Design review: a minibinder for the endopeptidase HyCI

The target is hydrogenase 3 maturation endopeptidase HyCI, from an unclassified member of Candidatus Omnitrophota.

Target sequence: MKKNIKDKISRIVKKGGVVFMGVGNPLRSDDYAGLYVISKLKGDIFIDAGQMPENYTGRIAKIKPRKVLIVDAVDFKAAPGEIGIFDASQAGEFNFSTHGMSLGLFSSQLKQYGVESVLLVGIQPQSLEIKENTLSAVVKKTADELIEILKGGV

The site is mostly helical. One stretch, from Thr98 to Tyr113, presents hydrophobic Met101 and Leu105 among serines and glutamines. Another, from Gln51 to Lys62, includes acidic Glu54.

Starting binder, 68 residues in three helices: MTAFEKDVEDLVLYIEANQKRAARQYDDEGLLMSRESIEDMVRNYLKKVGKRGRMVFKREIARKAARQ

In silico complex, binder last:
């Protein structure tokens, strides 16, 4: 993971007031990445949203976080396993996430509940083939590094 | 009613339904937005993503609904 991305995520986590949401499809190889990350973390601030993040706006509104970080597989034209941080309100303008259109509107809803910002933490997939609960090695390495950062800030 | 206006209406109803479920689940009517606020949010979003984006979004919503 690039040092500047690791440092940015670490700063956000250390400041606090963050809810982390995993989004993805466990039946589609690296599209499982966001759910895998969340599955290794415990606490009320970690939400396994599956493919339906819109079902969790009420829960987020009750937590009243400063920020929401969505972990998802995102095709941002990088090498497999690369990680990037994007404004989720722009997700609908990208052909990069299988959930990008719903995440953009979801971000707008959360901001109406007083959430300051909604960020997309995107991991570049290697494979989206039908393969249950399986991550490519390069994506799993990045996901495991992200898990360690998120554990350090809990 | 134009295709755009129908898309707005359908999405407003979808969001309202989700908020009503959350308000019941948490016993908190403060989770409900006014219809006007939902409509403004939806219109701004659908204008931003354009005609192609609306088609992709409708396919995404239909795909999710078919799984239920």
């Amino acid at each position: 993971m690039k040092k500047n991305i690791k440092d940015k995520i670490s700063r956000i986590v250390k400041k606090g007031g963050v809810v982390f949401m995993g989004v993805g499809n466990p039946l589609r190889s690296d599209d499982y990445a966001g759910l895998y990350v969340i599955s290794k973390l415990k606490g009320d601030i970690f939400i396994d949203a599956g493919q339906m993040p819109e079902n969790y706006t009420g829960r987020i509104a009750k937590i009243k976080p400063r920020k929401v970080l969505i972990v998802d597989a995102v095709d941002f034209k990088a090498a497999p396993g690369e990680i990037g941080i994007f404004d989720a309100s722009q997700a609908g303008e990208f052909n990069f996430s299988t959930h990008g259109m719903s995440l953009g509107l979801f971000s707008s809803q959360l901001k109406q509940y007083g959430v300051e910002s909604v960020l997309l933490v995107g991991i570049q997939p290697q494979s989206l083939e039908i393969k249950e609960n399986t991550l490519s090695a390069v994506v799993k390495k990045t996901a495991d590094e992200l898990i360690e950062i998120l554990k350090g800030g809990v | 009613m134009t295709a755009f206006e129908k898309d707005v209406e359908d999405l407003v109803l979808y969001i309202e339904a989700n908020q009503k479920r959350a308000a019941r689940q948490y016993d908190d009517e403060g989770l409900l937005m006014s219809r006007e606020s939902i409509e403004d949010m939806v219109r701004n979003y659908l204008k931003k993503v354009g005609k192609r984006g609306r088609m992709v979004f409708k396919r995404e919503i239909a795909r999710k609904a078919a799984r239920q």

All structures and outcomes here are computed, not measured. Changed residues always belong to the binder, and the partners they touch belong to the target.

Step 1 changes methionine 41 to leucine and lysine 64 to arginine. Met41, in helix 2, rests against target Ser108 and Gln109, while Lys64, in helix 3, forms a salt bridge with Glu54. In the prediction, the variant looks like a worse binder than the start, which remains the current lead. Leu41 adds Gln112, but Arg64 lacks the salt bridge, a plausible though unisolated cause.

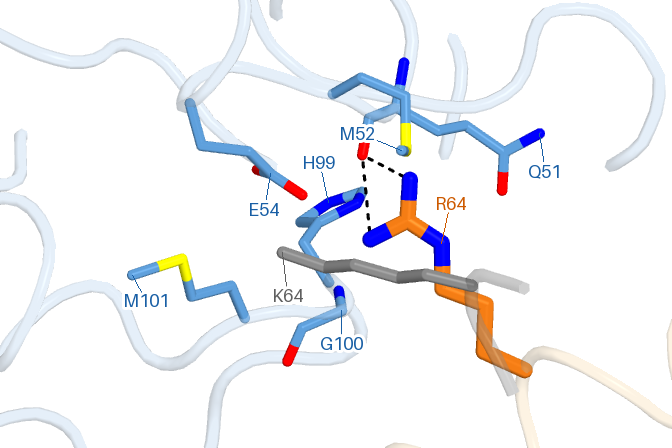
Lysine 64 to arginine near target Gln51, Met52 and Glu54, with the old binder overlaid on the new pose (old side chain gray, new orange, target blue). Each close-up shows one of several predicted models, with close polar atoms joined by dashes; a bond that most other predictions lack is treated as absent in the text.

Step 2 changes serine 37 to arginine and phenylalanine 57 to leucine. Ser37, in helix 2, has no lasting partner, and Phe57, in helix 3, lies against target Met101 and Ser102. The predicted verdict on binding: improved, and both changes carry forward. Arg37 hydrogen-bonds to the side chain and backbone of Gln112, and Leu57 keeps the old partners. Binder Glu60 gains a bond to the Met101 backbone, although binder Leu11 and Tyr14 lose contacts. Arginine's reach or leucine's smaller bulk could be responsible.

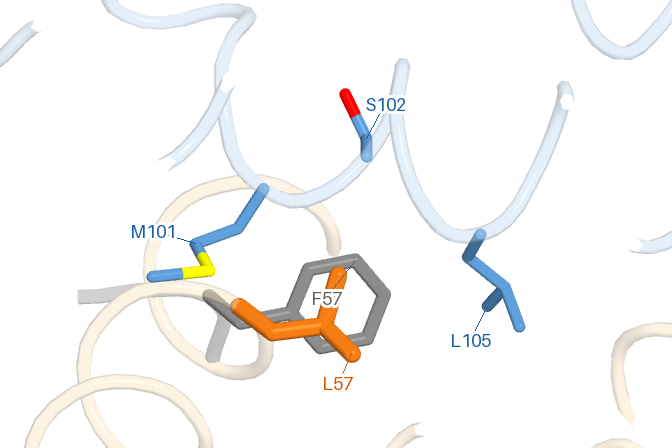
Phenylalanine 57 to leucine beside target Met101, Ser102 and Leu105.

Step 3 changes tyrosine 14, which grazes target Glu54 from helix 1, to phenylalanine. With this change, the binder's hold is expected to stay about the same, so the lead stands. Phe14 settles against Glu54 while binder Met33 leaves Tyr113, and the hydroxyl appears dispensable.

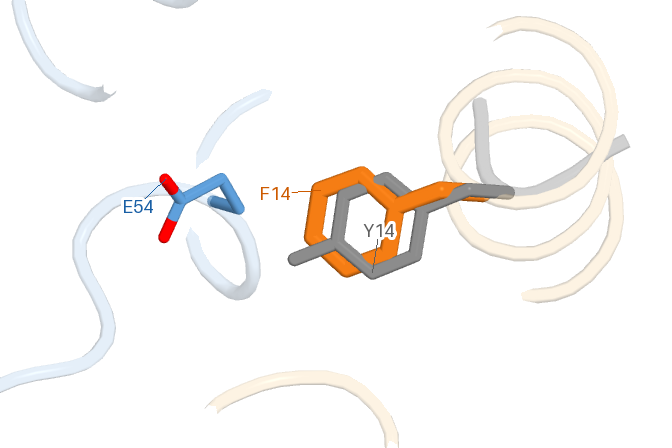
Tyrosine 14 to phenylalanine beside target Glu54.

Step 4 changes leucine 11, which only brushes target Leu105 from helix 1, to valine. Of the lead and the variant, the better predicted binder is the variant, which takes over. Val11 packs against Leu105, and binder Gln68 gains a hydrogen bond to Asn55. The shorter branched side chain may let the helix seat more snugly.

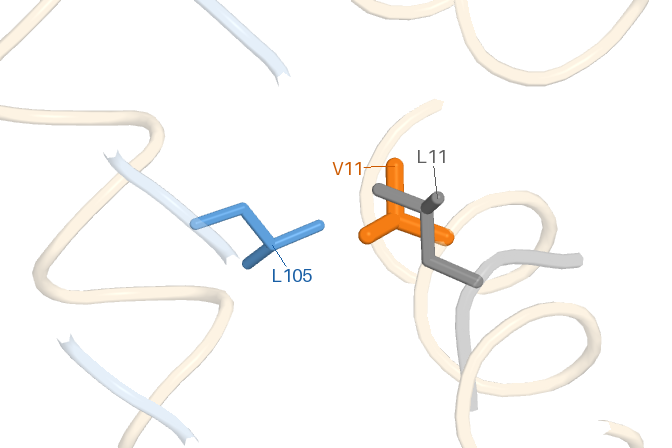
Leucine 11 to valine beside target Leu105.

Step 5 changes tyrosine 14 to phenylalanine, alanine 22 to serine and tyrosine 45 to phenylalanine. In helix 1, Tyr14 skims target Glu54, and Ala22 skims Thr57 and Gly58. Tyr45, in helix 2, covers Gly104 and Leu105 and hydrogen-bonds to the Met101 backbone. The combination seems favorable to modelled binding and becomes the current lead. Phe14 rests on Glu54, Ser22 stays peripheral, and Phe45 trades the hydrogen bond for packing against Met101. A nonpolar ring plausibly suits that patch, though its contribution is not isolated.

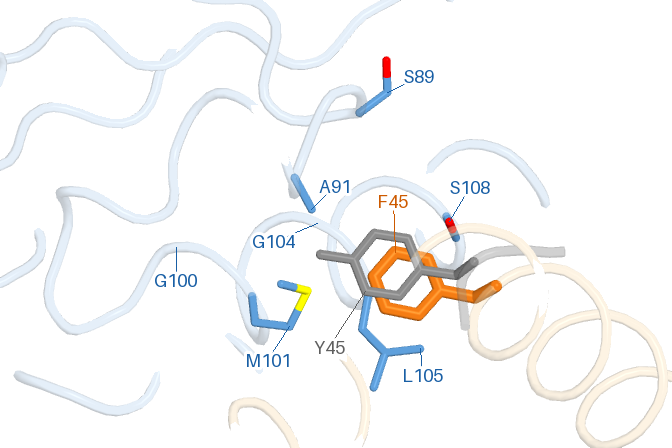
Tyrosine 45 to phenylalanine among target Met101, Gly104 and Leu105.

Step 6 changes valine 11 to alanine and, in helix 2, lysine 47 to glutamate and valine 49 to lysine. Val11 touches target Leu105, Val49 touches Met101, and Lys47 has no regular partner. The variant looks like a far worse binder in the prediction. Ala11 hardly reaches Leu105, Glu47 stays unengaged, and Lys49 brings a charge beside Met101, so poorer hydrophobic packing is a likely cause.

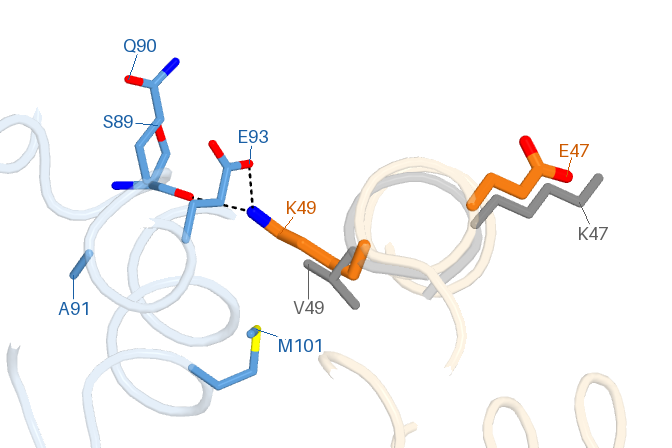
Valine 49 to lysine and lysine 47 to glutamate, with target Ala91, Glu93 and Met101.

Step 7 changes leucine 57 to phenylalanine and arginine 67 to alanine. Leu57 contacts target Met101, Ser102 and Leu105, and Arg67, late in helix 3, lies along Gln51 and hydrogen-bonds to it. The computed verdict on binding: greatly worsened. Phe57 keeps the same partners, but Ala67 lets go of Gln51, which may be the costlier change.

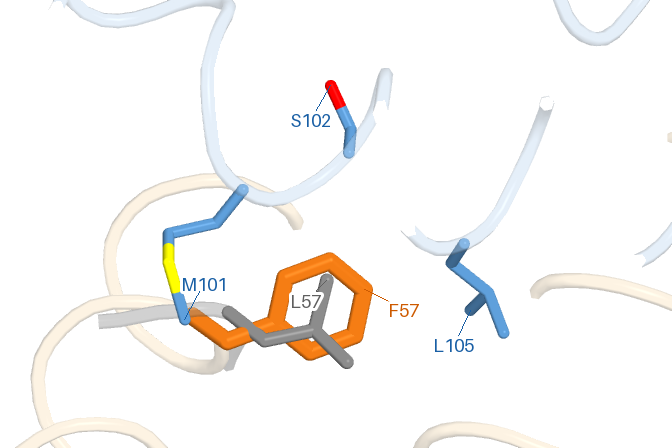
Leucine 57 to phenylalanine beside target Met101, Ser102 and Leu105.

Step 8 changes aspartate 40 to serine and valine 49 to lysine. Asp40, in helix 2, makes no sustained contact, while Val49 touches target Met101. With both present, the binder's hold is expected to loosen sharply. The variant cannot be placed reliably on the target, so contacts offer no explanation.

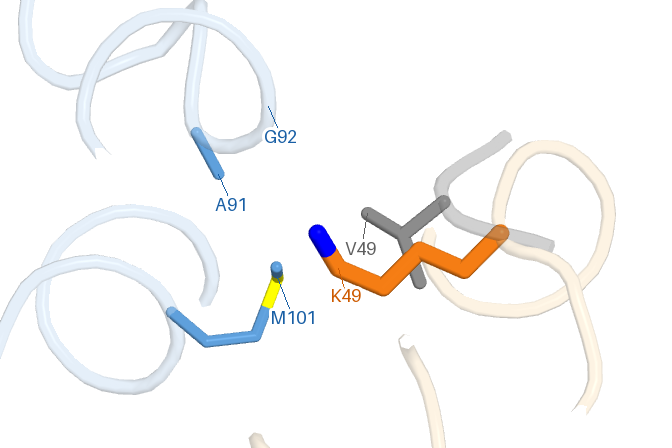
Valine 49 to lysine, overlaid on the earlier pose near target Ala91, Gly92 and Met101.

Step 9 changes valine 11 to methionine, leucine 31 to lysine and lysine 64 to glutamine. Val11 meets target Leu105. Leu31, in a loop, touches Ala61 and bonds through its backbone to Tyr113, while Lys64 engages Met52, Glu54 and Ser102. Of the two designs, the current lead is by far the better predicted binder. The variant's position is uncertain, but charging a nonpolar contact and removing a salt bridge could both hurt.

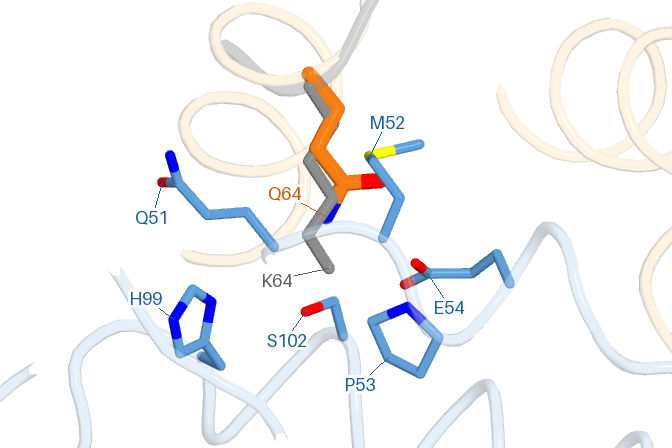
Lysine 64 to glutamine, overlaid on the earlier pose near target Met52, Glu54 and Ser102.

Step 10 changes phenylalanine 14 to methionine, phenylalanine 45 to histidine and glutamate 60 to glutamine. Phe14 touches target Glu54, and Phe45 covers Met101, Gly104 and Leu105. Glu60, in helix 3, hydrogen-bonds to the Met101 and Ser102 backbone and the Ser102 side chain. The set seems highly unfavorable to predicted binding, and no dependable complex emerges. An amide may accept those bonds less well than a carboxylate, but any of the changes could contribute.

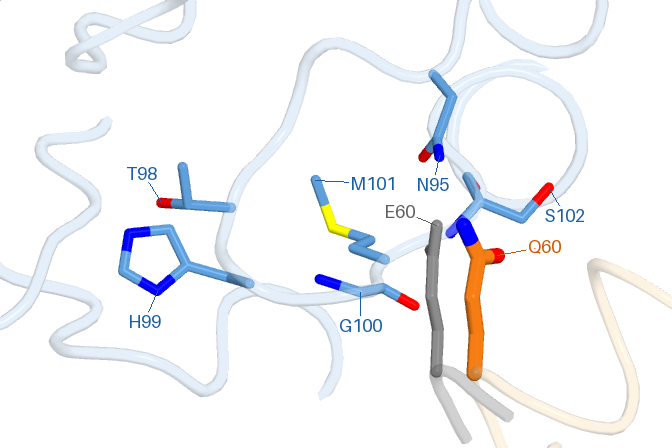
Glutamate 60 to glutamine near target His99, Met101 and Ser102.

Step 11 changes only valine 11, the neighbor of target Leu105, to alanine. As modelled, this variant looks like a worse binder than the lead. Ala11 scarcely meets Leu105, and binder Ile15 loses Gln109. Since valine also outperforms leucine, an intermediate size appears to fit best.

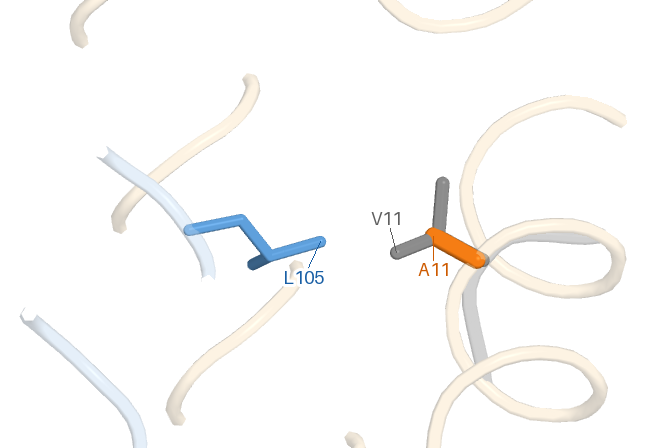
Valine 11 to alanine beside target Leu105.

Step 12 changes phenylalanine 14 to tyrosine and phenylalanine 45 to histidine. The first ring rests on target Glu54, the second on Met101, Gly104 and Leu105. The predicted verdict on binding: worsened. Tyr14 shifts to Leu105, and His45 bonds to Ser108 but leaves Met101. Tyrosine and phenylalanine were about equal at position 14 earlier, so suspicion falls on the more polar ring at 45.

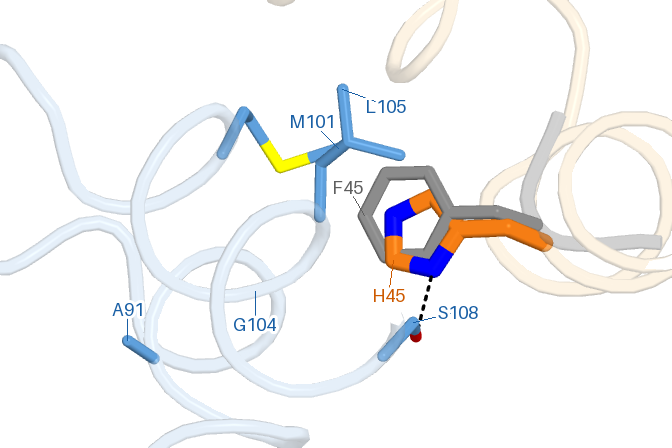
Phenylalanine 45 to histidine near target Met101, Leu105 and Ser108.

Step 13 changes leucine 31 to glutamate, glycine 53 to methionine and arginine 67 to leucine. Leu31 contacts target Ala61 and Tyr113, Gly53 grazes Met101 from helix 3, and Arg67 bonds to Gln51. With these changes, the hold is predicted to loosen greatly. No trustworthy placement results, so crowding near Met101, the new loop charge and removal of the Gln51 bond remain only possibilities.

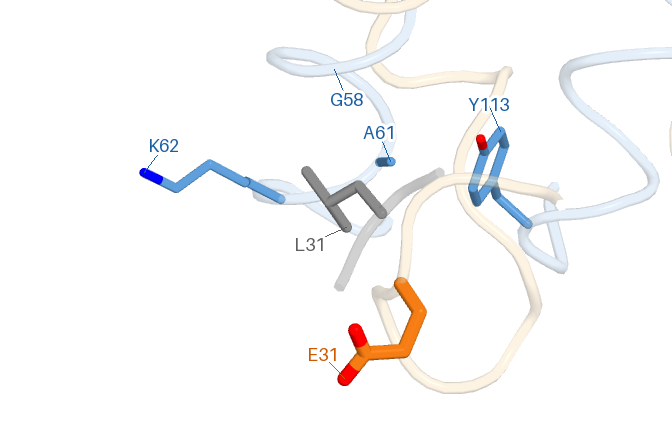
Leucine 31 to glutamate, overlaid on the earlier pose near target Ala61, Lys62 and Tyr113.

Step 14 changes just valine 49, which sits against target Met101, to lysine. Between this variant and the lead, the better computed binder is the lead. Lys49 keeps Met101 and adds a salt bridge to Glu93, but binder Lys48 loses its bond to the Ser89 backbone and binder Ile15 loses Gln109. The new charge pair apparently fails to repay the disturbance.

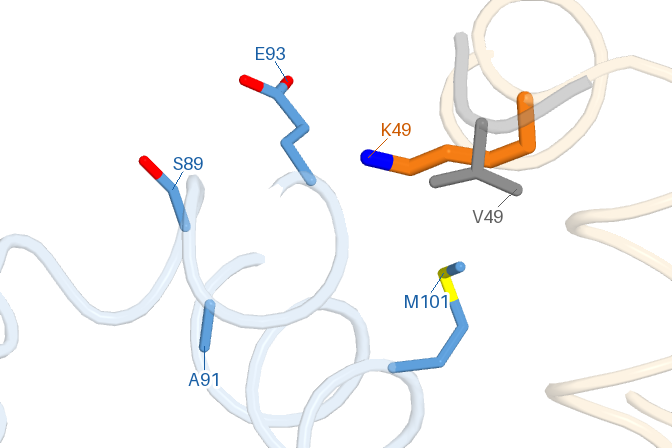
Valine 49 to lysine near target Ser89, Glu93 and Met101.

Step 15 changes arginine 67, the partner of target Gln51, to alanine on its own. This seems strongly unfavorable to modelled binding. Ala67 has no lasting contact, and binder Val11 slips off Leu105. The long arginine may anchor the end of helix 3, and its removal could suffice to explain step 7.

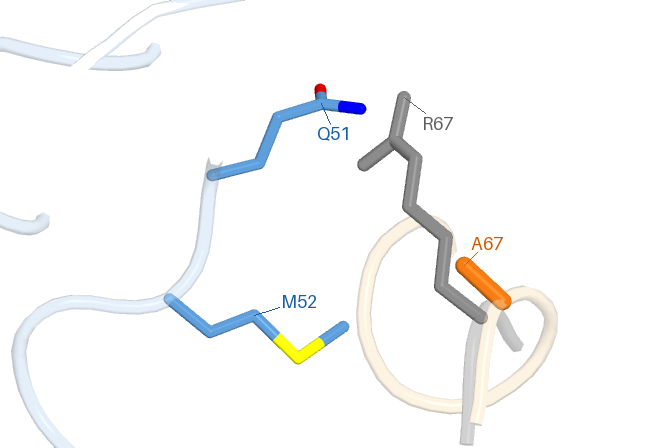
Arginine 67 to alanine near target Gln51 and Met52.

Step 16 changes only aspartate 40, which has no regular target partner, to serine. The variant looks like a much worse binder in the prediction. Ser40 is likewise unengaged, while binder Asp28 regains a salt bridge to Lys62 and binder Glu60 loses its bond to the Met101 backbone. Direct contacts do not explain so large an effect, and the aspartate may instead support the binder's own shape.

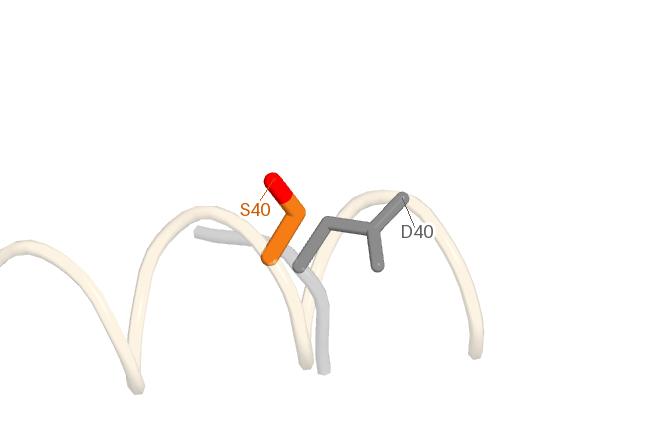
Aspartate 40 to serine, with no target residue near enough to draw.

Step 17 changes phenylalanine 14 to tyrosine, valine 49 to lysine and lysine 64 to histidine. Phe14 and Lys64 both meet target Glu54, and Val49 meets Met101. The computed verdict on binding: much worsened, with no reliable arrangement of the complex. Histidine, short and mostly neutral, probably cannot keep the salt bridge, which would compound the cost of Lys49.

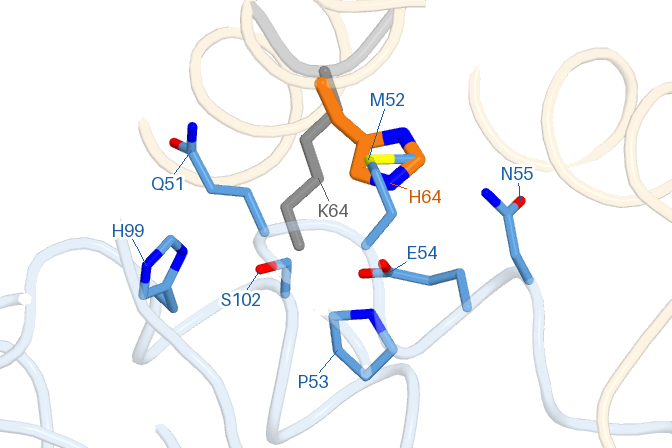
Lysine 64 to histidine, overlaid on the earlier pose near target Met52, Glu54 and Ser102.

Step 18 changes valine 49 to lysine and glycine 50 to serine. Val49 touches target Met101, while Gly50, in the following loop, has no settled contact. With both in place, the hold is expected to loosen. Lys49 still meets Met101 and Ser50 finds no partner. The Ser89 and Gln109 contacts disappear as in step 14, suggesting that lysine is the main cause.

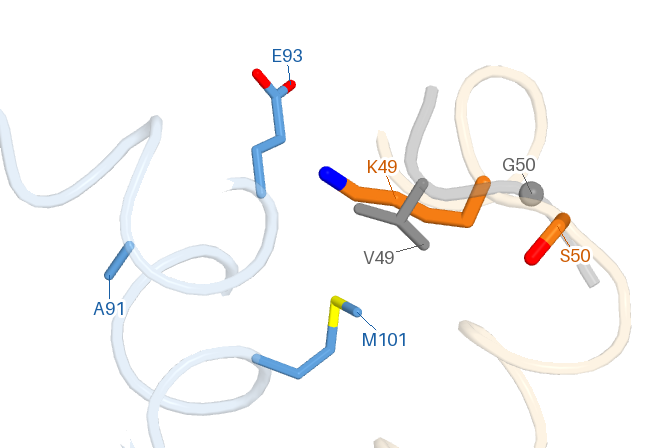
Valine 49 to lysine and glycine 50 to serine, with target Ala91, Glu93 and Met101.

Step 19 changes isoleucine 15 to valine and glutamate 60 to asparagine. Ile15, in helix 1, lies against target Leu105 and Gln109, and Glu60 engages His99, Met101 and Ser102. Of the two designs, the lead is the better predicted binder by a wide margin. Both new side chains only skim those partners, and binder Lys64 loses its bond to Ser102. Both replacements are probably too short.

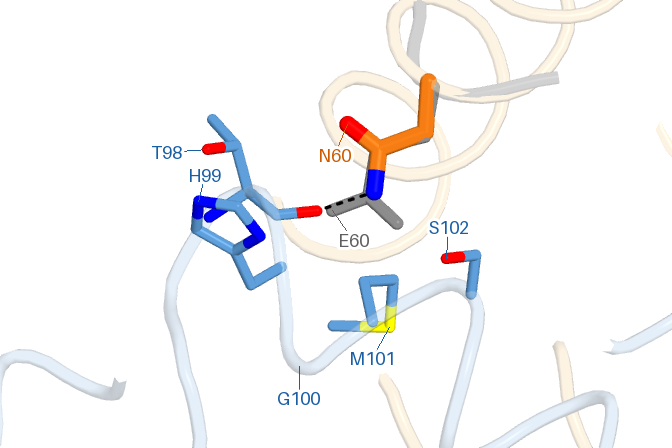
Glutamate 60 to asparagine near target His99, Met101 and Ser102.

The best design overall comes from step 5, with a confidently modelled interface and far better predicted binding than the start. It carries Val11, Phe14, Ser22, Arg37, Phe45 and Leu57.

Final sequence: MTAFEKDVEDVVLFIEANQKRSARQYDDEGLLMSRERIEDMVRNFLKKVGKRGRMVLKREIARKAARQ

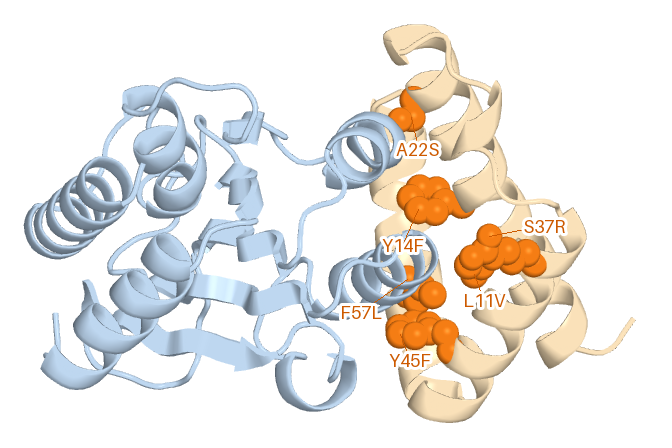
The final complex, with the target pale blue, the binder pale orange and side chains that differ from the start as orange spheres.

The predictions favor a binder that covers target Met101 and Leu105 with well-sized nonpolar side chains: Val11, Ile15, Phe45, Val49, Val56 and Leu57. Around that patch they favor long charged residues, with binder Glu60 accepting hydrogen bonds at target Met101 and Ser102, Lys64 pairing with Glu54, Arg67 reaching Gln51 and Arg37 reaching Gln112. Single changes support Val11, Val49, Arg67 and the noncontacting Asp40, while the rest depends on grouped changes or contacts alone.

The predictions disfavor alanine at binder positions 11 and 67, serine at 40, and lysine at 49 even when it gains a salt bridge. Less certainly, they argue against a charge at 31, histidine at 45, and replacing Glu60 or Lys64.